Interviewer: The target is a bacterial PhoU domain-containing protein: MNGRARIGFPGTRRGVPRRPFAPPHPPRNEGSGPARTATMPITPAQFGSDLRDIRAELVRQGHAITDMASKVFEAVYQRDTATAREIVTRDDAIDQADVEIERRSVDLLVRASRETCALDPKAIRSILTAVKVNNELERIADATTEVAEKVIRLGDRTTPFPKTLQVMTNSVIGIIRDVVRAFDTSDASLAGAVLASEGAVLNFNDLIVRDAEQRVADGRMTVDVAFELHGIAAMAVTMADHCTNIAEQVIYETTGQIVRHTQGKWVQLPNP

The starting design is a 75-residue minibinder: HSHSGGGSGDDEEDAELYHDYAELLRDLQEFLPDVIKAYKKTKDKKYKAELKDLINVAKRLIAHAIMMMEEIAAR

Co-folded model of the target and the binder:
């Protein structure tokens, strides 16, 4: 590991600090450092085109992560370790795209800082939003990979999981899909629906934890299987939480309103 | 400006521009501590240098936003 930590904005409203950062990975070296290549002035048209390209890549990344989440939860139900191993390999490709999006966003921000008298501050803010959304998407991909690793650890064990897990995970897939669409279309209303959906995910997690405890007490589930089940549910909660962070950014970018969530409810903060 | 007596269009544009820079400043002030935290945690020498450059960029943009807000307010 090369010790790289990701750039992130504060954003979680669950009343806990951000989870430990993802393990560092080396940036892909595509040649020279971008700051030195910014000797050419950027035109407003080129800046707009580059920003649109970054946002389009974020949307493609979001769709790939939605597909990855759908496949990993299917692998949970089917105990499909072959698919789980394949998903772990795809996360490496997703990590490469994440690093490239960050690099392009930083390069654009550096170039904008040298041409600030020619650029709209709203455009600069859009770069900062792209960086934050990229970090949240990477956290969702990491959580998906962790679920895949849990499927591999479960191996051939066929102990049935609670039916509420499938309801929970279907809800999370829908939330990921909806937040990607809300970002793509700047849809504050759809982003609000994503925020409202988090409470149900938290409720399912509570039910799953209690059900797993009862199954262990009754001898219907071993402790090691319950541990993996709890971890899968925790990663589903983690995915939803990162989706709410993206939804907060969509609402802020679109309406200027700062929203915070507490226990699945949302409080609109006053404008400064 | 083409309107001799109004000024309301210029005043509205200045107020909107001031607000735009204030929102940029807020976003940068939230961004900078996160970059500093990442800078302090990483042991990758190349990435640490990139984060240092980004810290300096964020500081320059903060200074610029403040300067623009002061200039607009003085109009």
């Amino acid at each position: 590991m090369n010790g790289r930590a990701r750039i992130g904005f504060p954003g979680t409203r669950r009343g806990v600090p951000r989870r430990p950062f993802a393990p560092p990975h080396p940036p892909r070296n595509e040649g020279s450092g971008p700051a030195r290549t910014a000797t050419m002035p950027i035109t407003p048209a080129q800046f707009g085109s580059d920003l649109r390209d970054i946002r389009a890549e974020l949307v493609r990344q979001g769709h790939a992560i939605t597909d990855m989440a759908s496949k990993v939860f299917e692998a949970v139900y089917q105990r499909d370790t072959a698919t789980a191993r394949e998903i772990v390999t795809r996360d490496d490709a997703i990590d490469q795209a994440d690093v490239e999006i960050e690099r392009r966003s930083v390069d654009l921000l550096v170039r904008a800082s040298r041409e600030t008298c020619a650029l709209d501050p709203k455009a600069i803010r859009s770069i900062l939003t792209a960086v934050k959304v990229n970090n949240e998407l990477e956290r969702i991909a990491d959580a998906t990979t962790e679920v895949a690793e849990k499927v591999i650890r479960l191996g051939d064990r066929t102990t049935p999981f609670p039916k509420t897990l499938q309801v929970m995970t279907n809800s999370v897939i829908g939330i990921i899909r909806d937040v990607v669409r809300a970002f793509d279309t700047s849809d504050a209303s759809l982003a609000g629906a994503v925020l409202a959906s988090e409470g149900a995910v938290l409720n399912f997690n509570d039910l799953i934890v209690r059900d797993a405890e009862q199954r262990v007490a009754d001898g219907r589930m071993t402790v090691d299987v319950a541990f993996e089940l709890h971890g899968i549910a925790a990663m589903a909660v983690t995915m939803a939480d990162h989706c709410t962070n993206i939804a907060e950014q969509v609402i802020y970018e679109t309406t200027g309103q700062i929203v915070r969530h507490t226990q699945g409810k949302w409080v609109q903060l006053p404008n400064p | 400006h083409s309107h001799s007596g109004g000024g309301s269009g210029d005043d509205e544009e200045d107020a909107e521009l001031y607000h735009d820079y204030a929102e940029l400043l807020r976003d940068l002030q939230e961004f900078l501590p996160d970059v500093i935290k990442a800078y302090k945690k990483t042991k990758d020498k190349k990435y640490k240098a990139e984060l240092k450059d980004l810290i300096n960029v964020a500081k320059r943009l903060i200074a610029h936003a403040i300067m623009m807000m002061e200039e607009i307010a003085a109009r």

How does it sit?

Designer: Two helices face the target. On the first, Leu24 and Phe31 meet a largely hydrophobic patch, while Glu23 and Asp27 pair with target Arg125. On the second, Leu54, Val57 and Leu61 line the target helix running from Val106 to Ser113. All structures and outcomes here are computed and would need experiments to confirm them.

Interviewer: Evaluate the binder swap L51I: better, worse or equivalent?

Designer: A worse binder, as predicted. Leu51, on the second helix, rests against target Ile7. Isoleucine leaves no reliable pose, perhaps because its branching near the backbone fits less well.

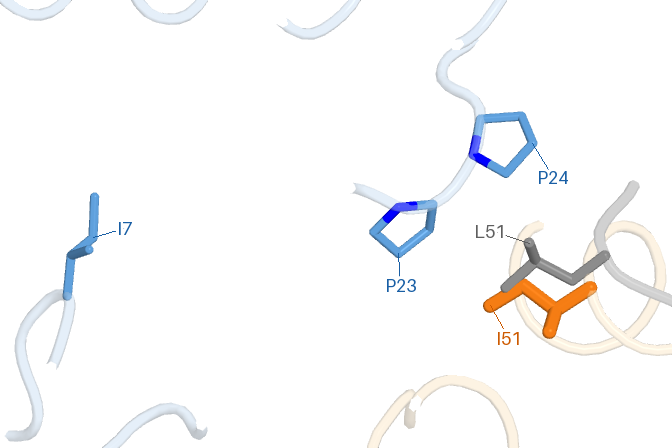
L51I beside target Ile7, Pro23 and Pro24, with the old side chain gray, the new one orange and target residues blue. Dashes in these pictures mark polar contacts in a single prediction; a bond that most other predictions lack is treated as absent in the text.

Interviewer: F31M: good idea or bad idea?

Designer: Bad idea; predicted binding drops. Phe31 covers target Leu109 and Leu128, and with methionine the binder's placement becomes uncertain. A flexible chain may substitute poorly for the broad ring.

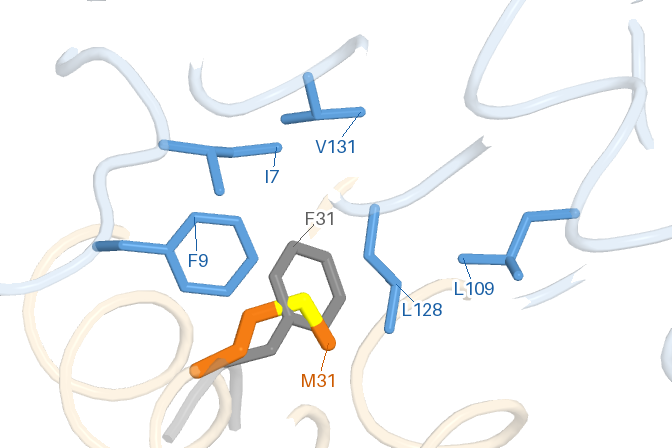
F31M, laid onto the earlier design's pose, with target Ile7, Phe9, Leu109 and Leu128.

Interviewer: With L24K, is binding tightened or loosened?

Designer: Loosened, going by the prediction. Leu24 nestles among target Pro121, Ile124 and Arg125. Lysine yields no dependable pose, plausibly because it brings charge into a greasy site beside an arginine.

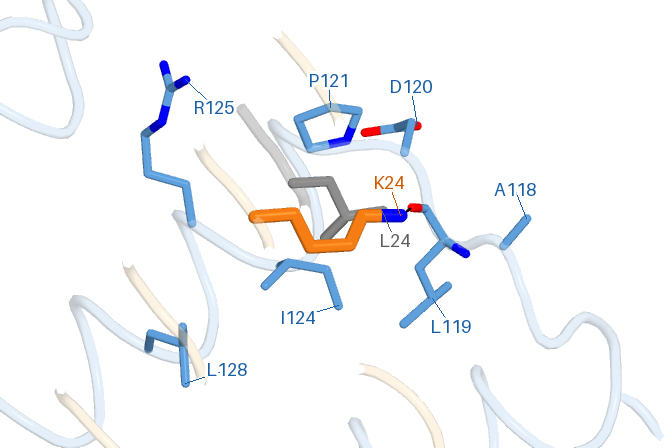
L24K with target Pro121, Ile124, Arg125 and Leu128.

Interviewer: Is V57E better, worse or equivalent?

Designer: Worse, in the model. Val57 touches target Leu109 and Val110, which offer nothing to offset burying glutamate's charge. That is an inference, since this design has no clear placement.

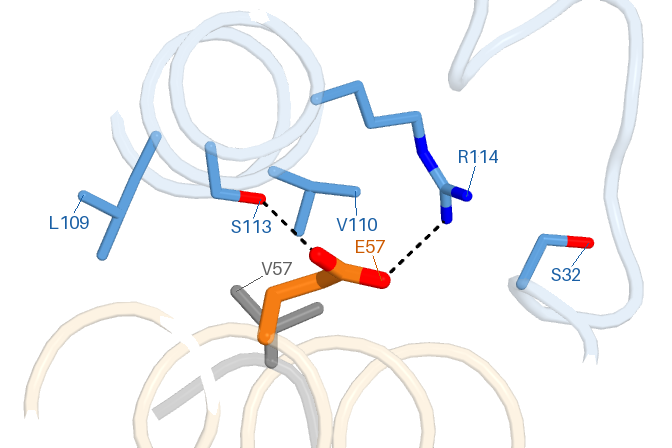
V57E with target Leu109, Val110, Ser113 and Arg114.

Interviewer: Is E23L a good or bad idea?

Designer: Good idea; predicted affinity rises sharply. Glu23 forms a salt bridge with target Arg125. Leucine gives that up but still lies against the arginine and also reaches target Tyr252, suggesting that nonpolar packing is worth more here. Elsewhere, binder His19 meets target Asn271, and binder Asp20 loses its bridge to target Lys122. This becomes the best design so far.

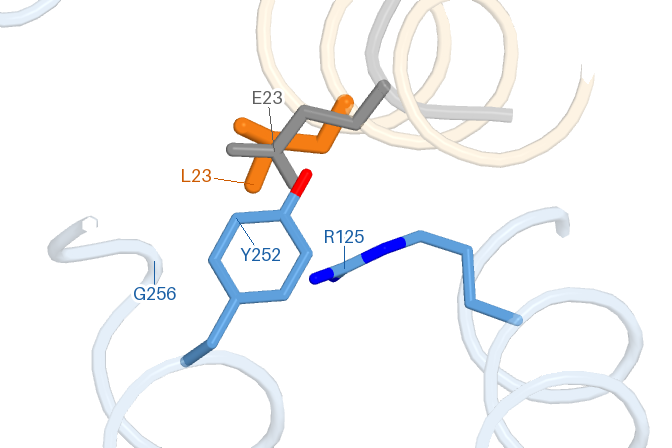
E23L with target Arg125, Tyr252 and Gly256.

Interviewer: Does adding D34K tighten or loosen binding?

Designer: Seemingly neither, as modelled. Asp34, on the first helix, touches target Pro10, while lysine touches Gly8 and Phe9 in the same loop. The sign of the charge appears to matter little, and Asp34 stays.

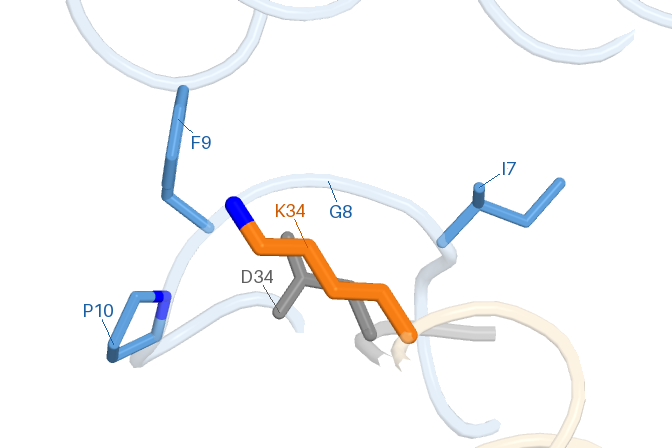
D34K with target Gly8, Phe9 and Pro10.

Interviewer: How does L24P rate?

Designer: A far worse binder, by prediction. Leu24's fit against target Pro121, Ile124 and Arg125 gives way to an unresolved pose. Proline probably both removes packing and disturbs the first helix.

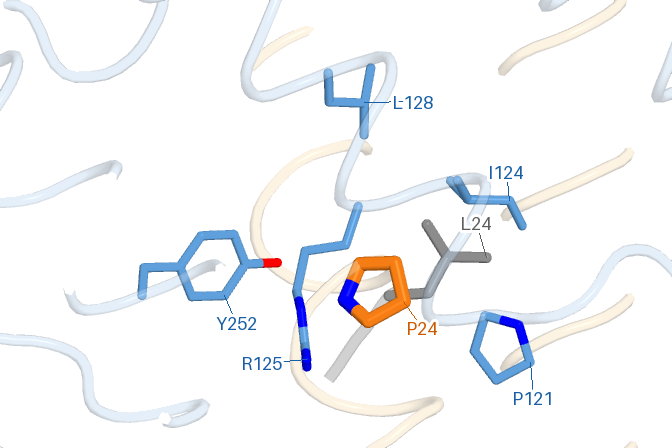
L24P with target Pro121, Ile124 and Arg125.

Interviewer: D44E: good or bad for binding?

Designer: Neither, really; computed binding holds steady. Asp44, in the binder's loop, has no lasting partner. Glutamate bridges to target Arg4 and makes a backbone hydrogen bond with target Gly3. Nearby binder residues gain contacts with target Ala5 and Ile7, while Leu61 leaves target Ser113. The added contacts bring no clear benefit, so the swap is dropped.

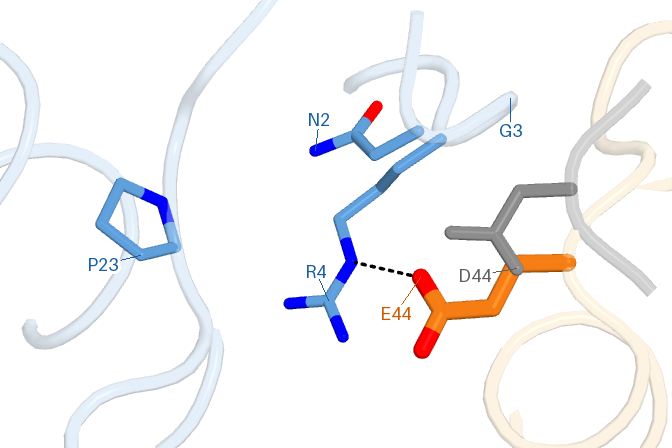
D44E with target Asn2, Gly3 and Arg4.

Interviewer: With D34A, tightened or loosened?

Designer: Tightened, the prediction says. Aspartate's contact with target Pro10 goes, and alanine only grazes target Ile7 and Gly8, so contacts don't explain it. Since lysine makes no difference, a small, uncharged, helix-friendly residue may suit this spot. The best design so far now carries E23L/D34A.

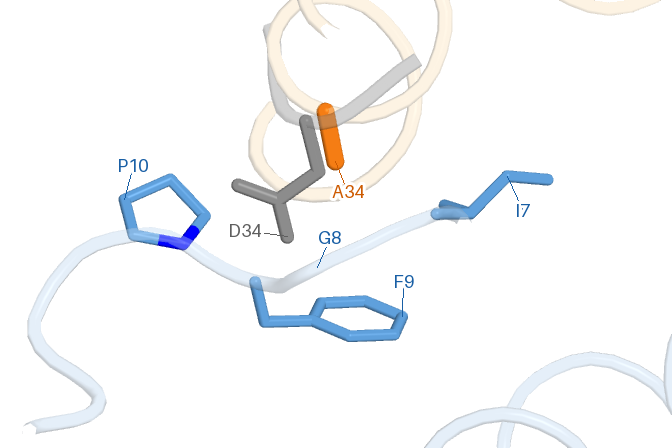
D34A with target Ile7, Gly8, Phe9 and Pro10.

Interviewer: Evaluate L61N against that.

Designer: A worse predicted binder. Leu61 presses against target Leu109 and Ser113, whereas asparagine merely brushes Ser113 and Ile124. Binder Arg60 also loses its hydrogen bond to target Ser113. The shorter, polar side chain likely covers this surface poorly.

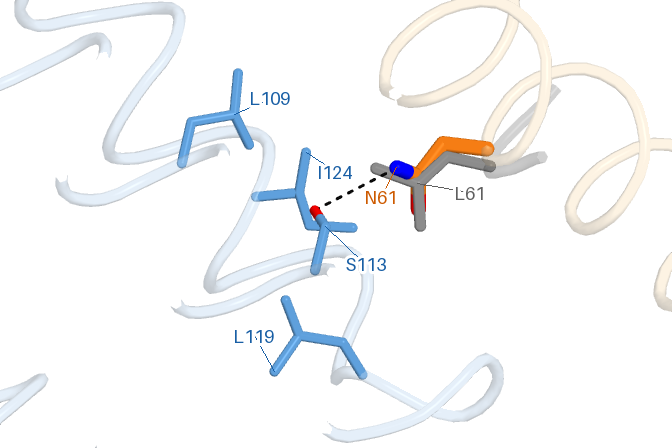
L61N with target Leu109, Ser113 and Ile124.

Interviewer: L54K: good idea or bad?

Designer: Bad idea; modelled binding falls steeply. Leu54 sits against target Val106 and Leu109. Lysine keeps Val106 and pairs with target Glu102, but the pose shifts, rearranging contacts along both binder helices. The salt bridge apparently cannot repay placing a charge on this hydrophobic surface.

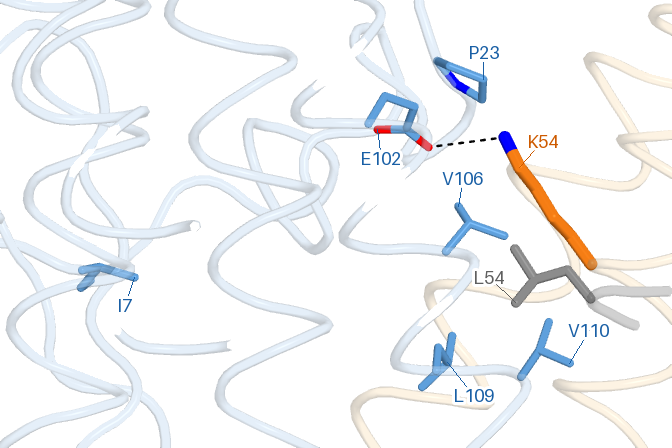
L54K with target Glu102, Val106 and Leu109.

Interviewer: Does R26N tighten or loosen things?

Designer: Neither, by the look of the prediction. Arg26, on the first helix, leans on target Ile258 but lies near the like charge of target Arg260. Asparagine instead hydrogen-bonds to target Tyr252, perhaps an even trade. Arg26 stays.

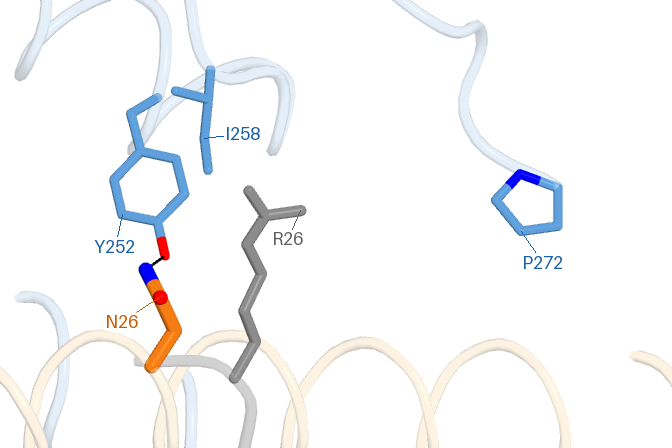
R26N with target Tyr252, Ile258 and Pro272.

Interviewer: R60K: better, worse or equivalent?

Designer: Equivalent, as computed. Arg60, on the second helix, hydrogen-bonds to target Ser113, and lysine bonds to that residue's backbone. One long, positive donor seems to serve like the other, so arginine remains.

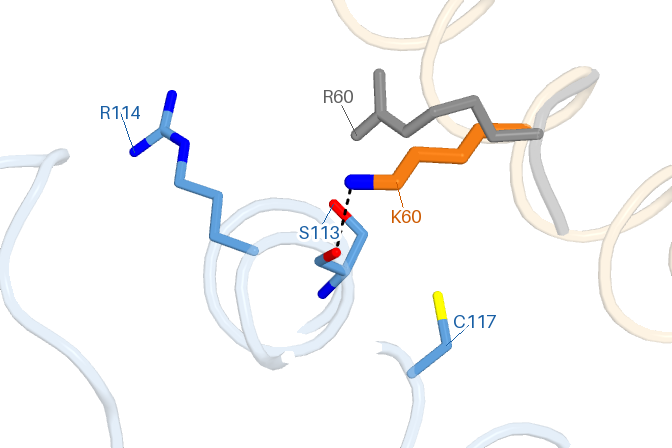
R60K with target Ser113, Arg114 and Cys117.

Interviewer: Is L54A good or bad for binding?

Designer: Good; expected affinity rises. Leucine's packing against target Val106 and Leu109 becomes a light touch on Val106 and Val110, and the binder shifts. Its Ala34, Lys43 and Tyr47 now meet target Phe9, Gly3 and Glu102, respectively, though Arg60 loses its bond to target Ser113. A small nonpolar residue may let the helices settle better, without lysine's charge. L54A joins the best design so far.

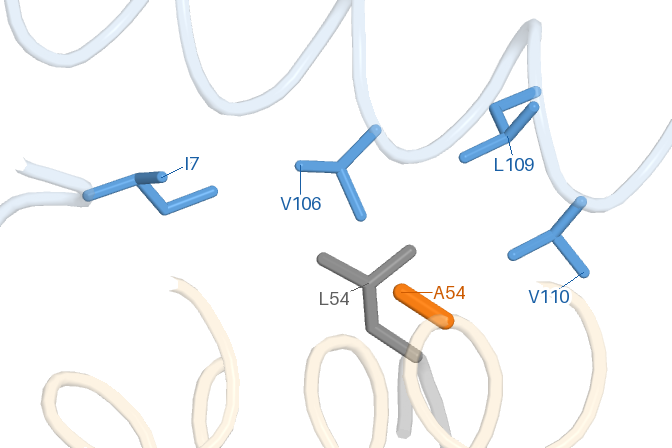
L54A with target Val106, Leu109 and Val110.

Interviewer: With F31L, is binding tighter or looser?

Designer: Much looser, in the prediction. Phe31 now spans target Ile7, Phe9, Leu109 and Leu128, and leucine keeps only Phe9. Target Arg125 also switches its salt bridge from binder Asp27 to Asp20. Together with methionine's result, this suggests that the site needs the ring's size and shape.

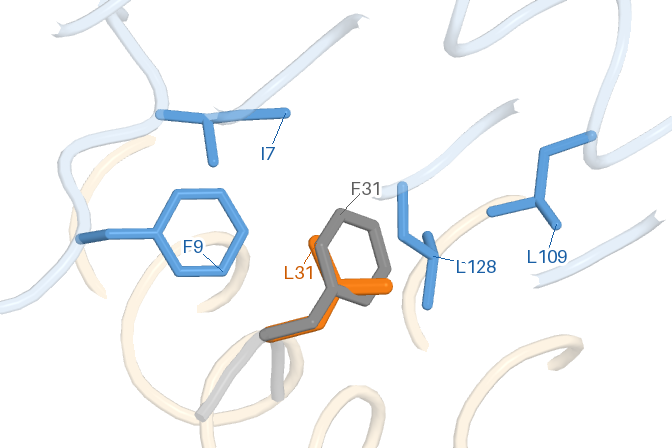
F31L with target Ile7, Phe9, Leu109 and Leu128.

Interviewer: How does R60P compare?

Designer: It is predicted to bind worse. Arg60 by now only skims target Ser113 and Arg114, and proline holds no contact. Far away, binder Thr42 and Lys43 let go of target Gly3. Since lysine is tolerated in an earlier design, distortion of the helix is a plausible cause.

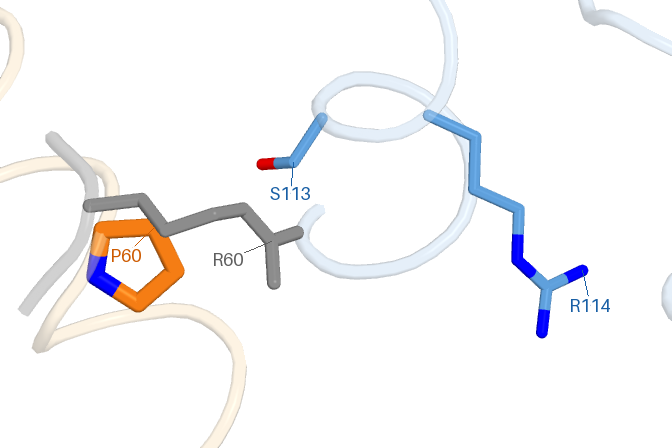
R60P with target Ser113 and Arg114.

Interviewer: T42N: good idea or bad idea?

Designer: Neither; predicted binding is about level. Thr42, in the binder's loop, hydrogen-bonds to the target backbone at Gly3, and asparagine does so at Ala5. One bond seems to replace the other, and Thr42 stays.

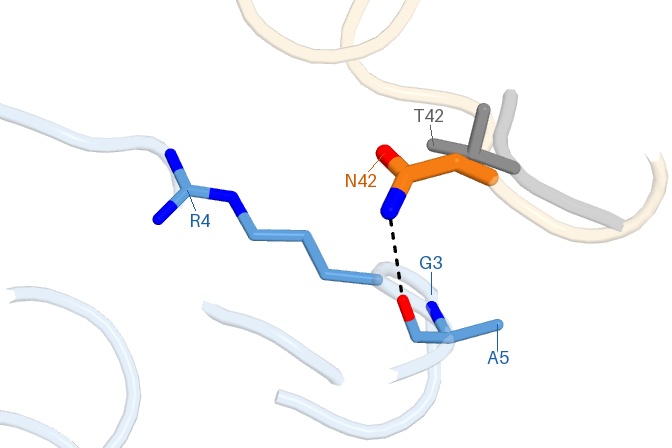
T42N with target Gly3, Arg4 and Ala5.

Interviewer: Which design is best overall?

Designer: E23L/D34A/L54A, which has a confidently modelled interface and is predicted to bind far better than the start: HSHSGGGSGDDEEDAELYHDYALLLRDLQEFLPAVIKAYKKTKDKKYKAELKDAINVAKRLIAHAIMMMEEIAAR

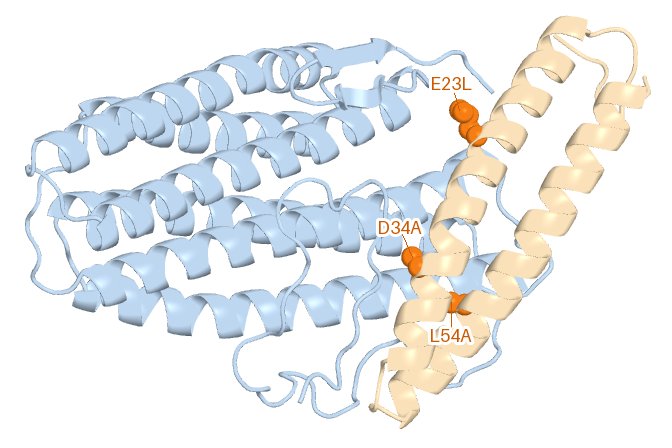
The whole final complex, with the target pale blue, the binder pale orange and the E23L/D34A/L54A side chains as orange spheres.

Interviewer: What does this target want from a binder?

Designer: The predictions favor a hydrophobic center on the binder's first helix: Leu23 against target Arg125 and Tyr252, Leu24 against target Pro121 and Ile124, and aromatic Phe31 linking the target's N-terminal loop to its helices. Beside them, binder Asp27 and Glu30 make salt bridges, though no swap tests their worth.

On the second helix, they favor keeping Leu51, Val57 and Leu61. Alanine is preferred at binder positions 34 and 54, while 26, 42, 44 and 60 tolerate the polar replacements tried. They argue against lysine at 24 or 54, glutamate at 57, asparagine at 61, isoleucine at 51, losing the ring at 31, and proline within either helix.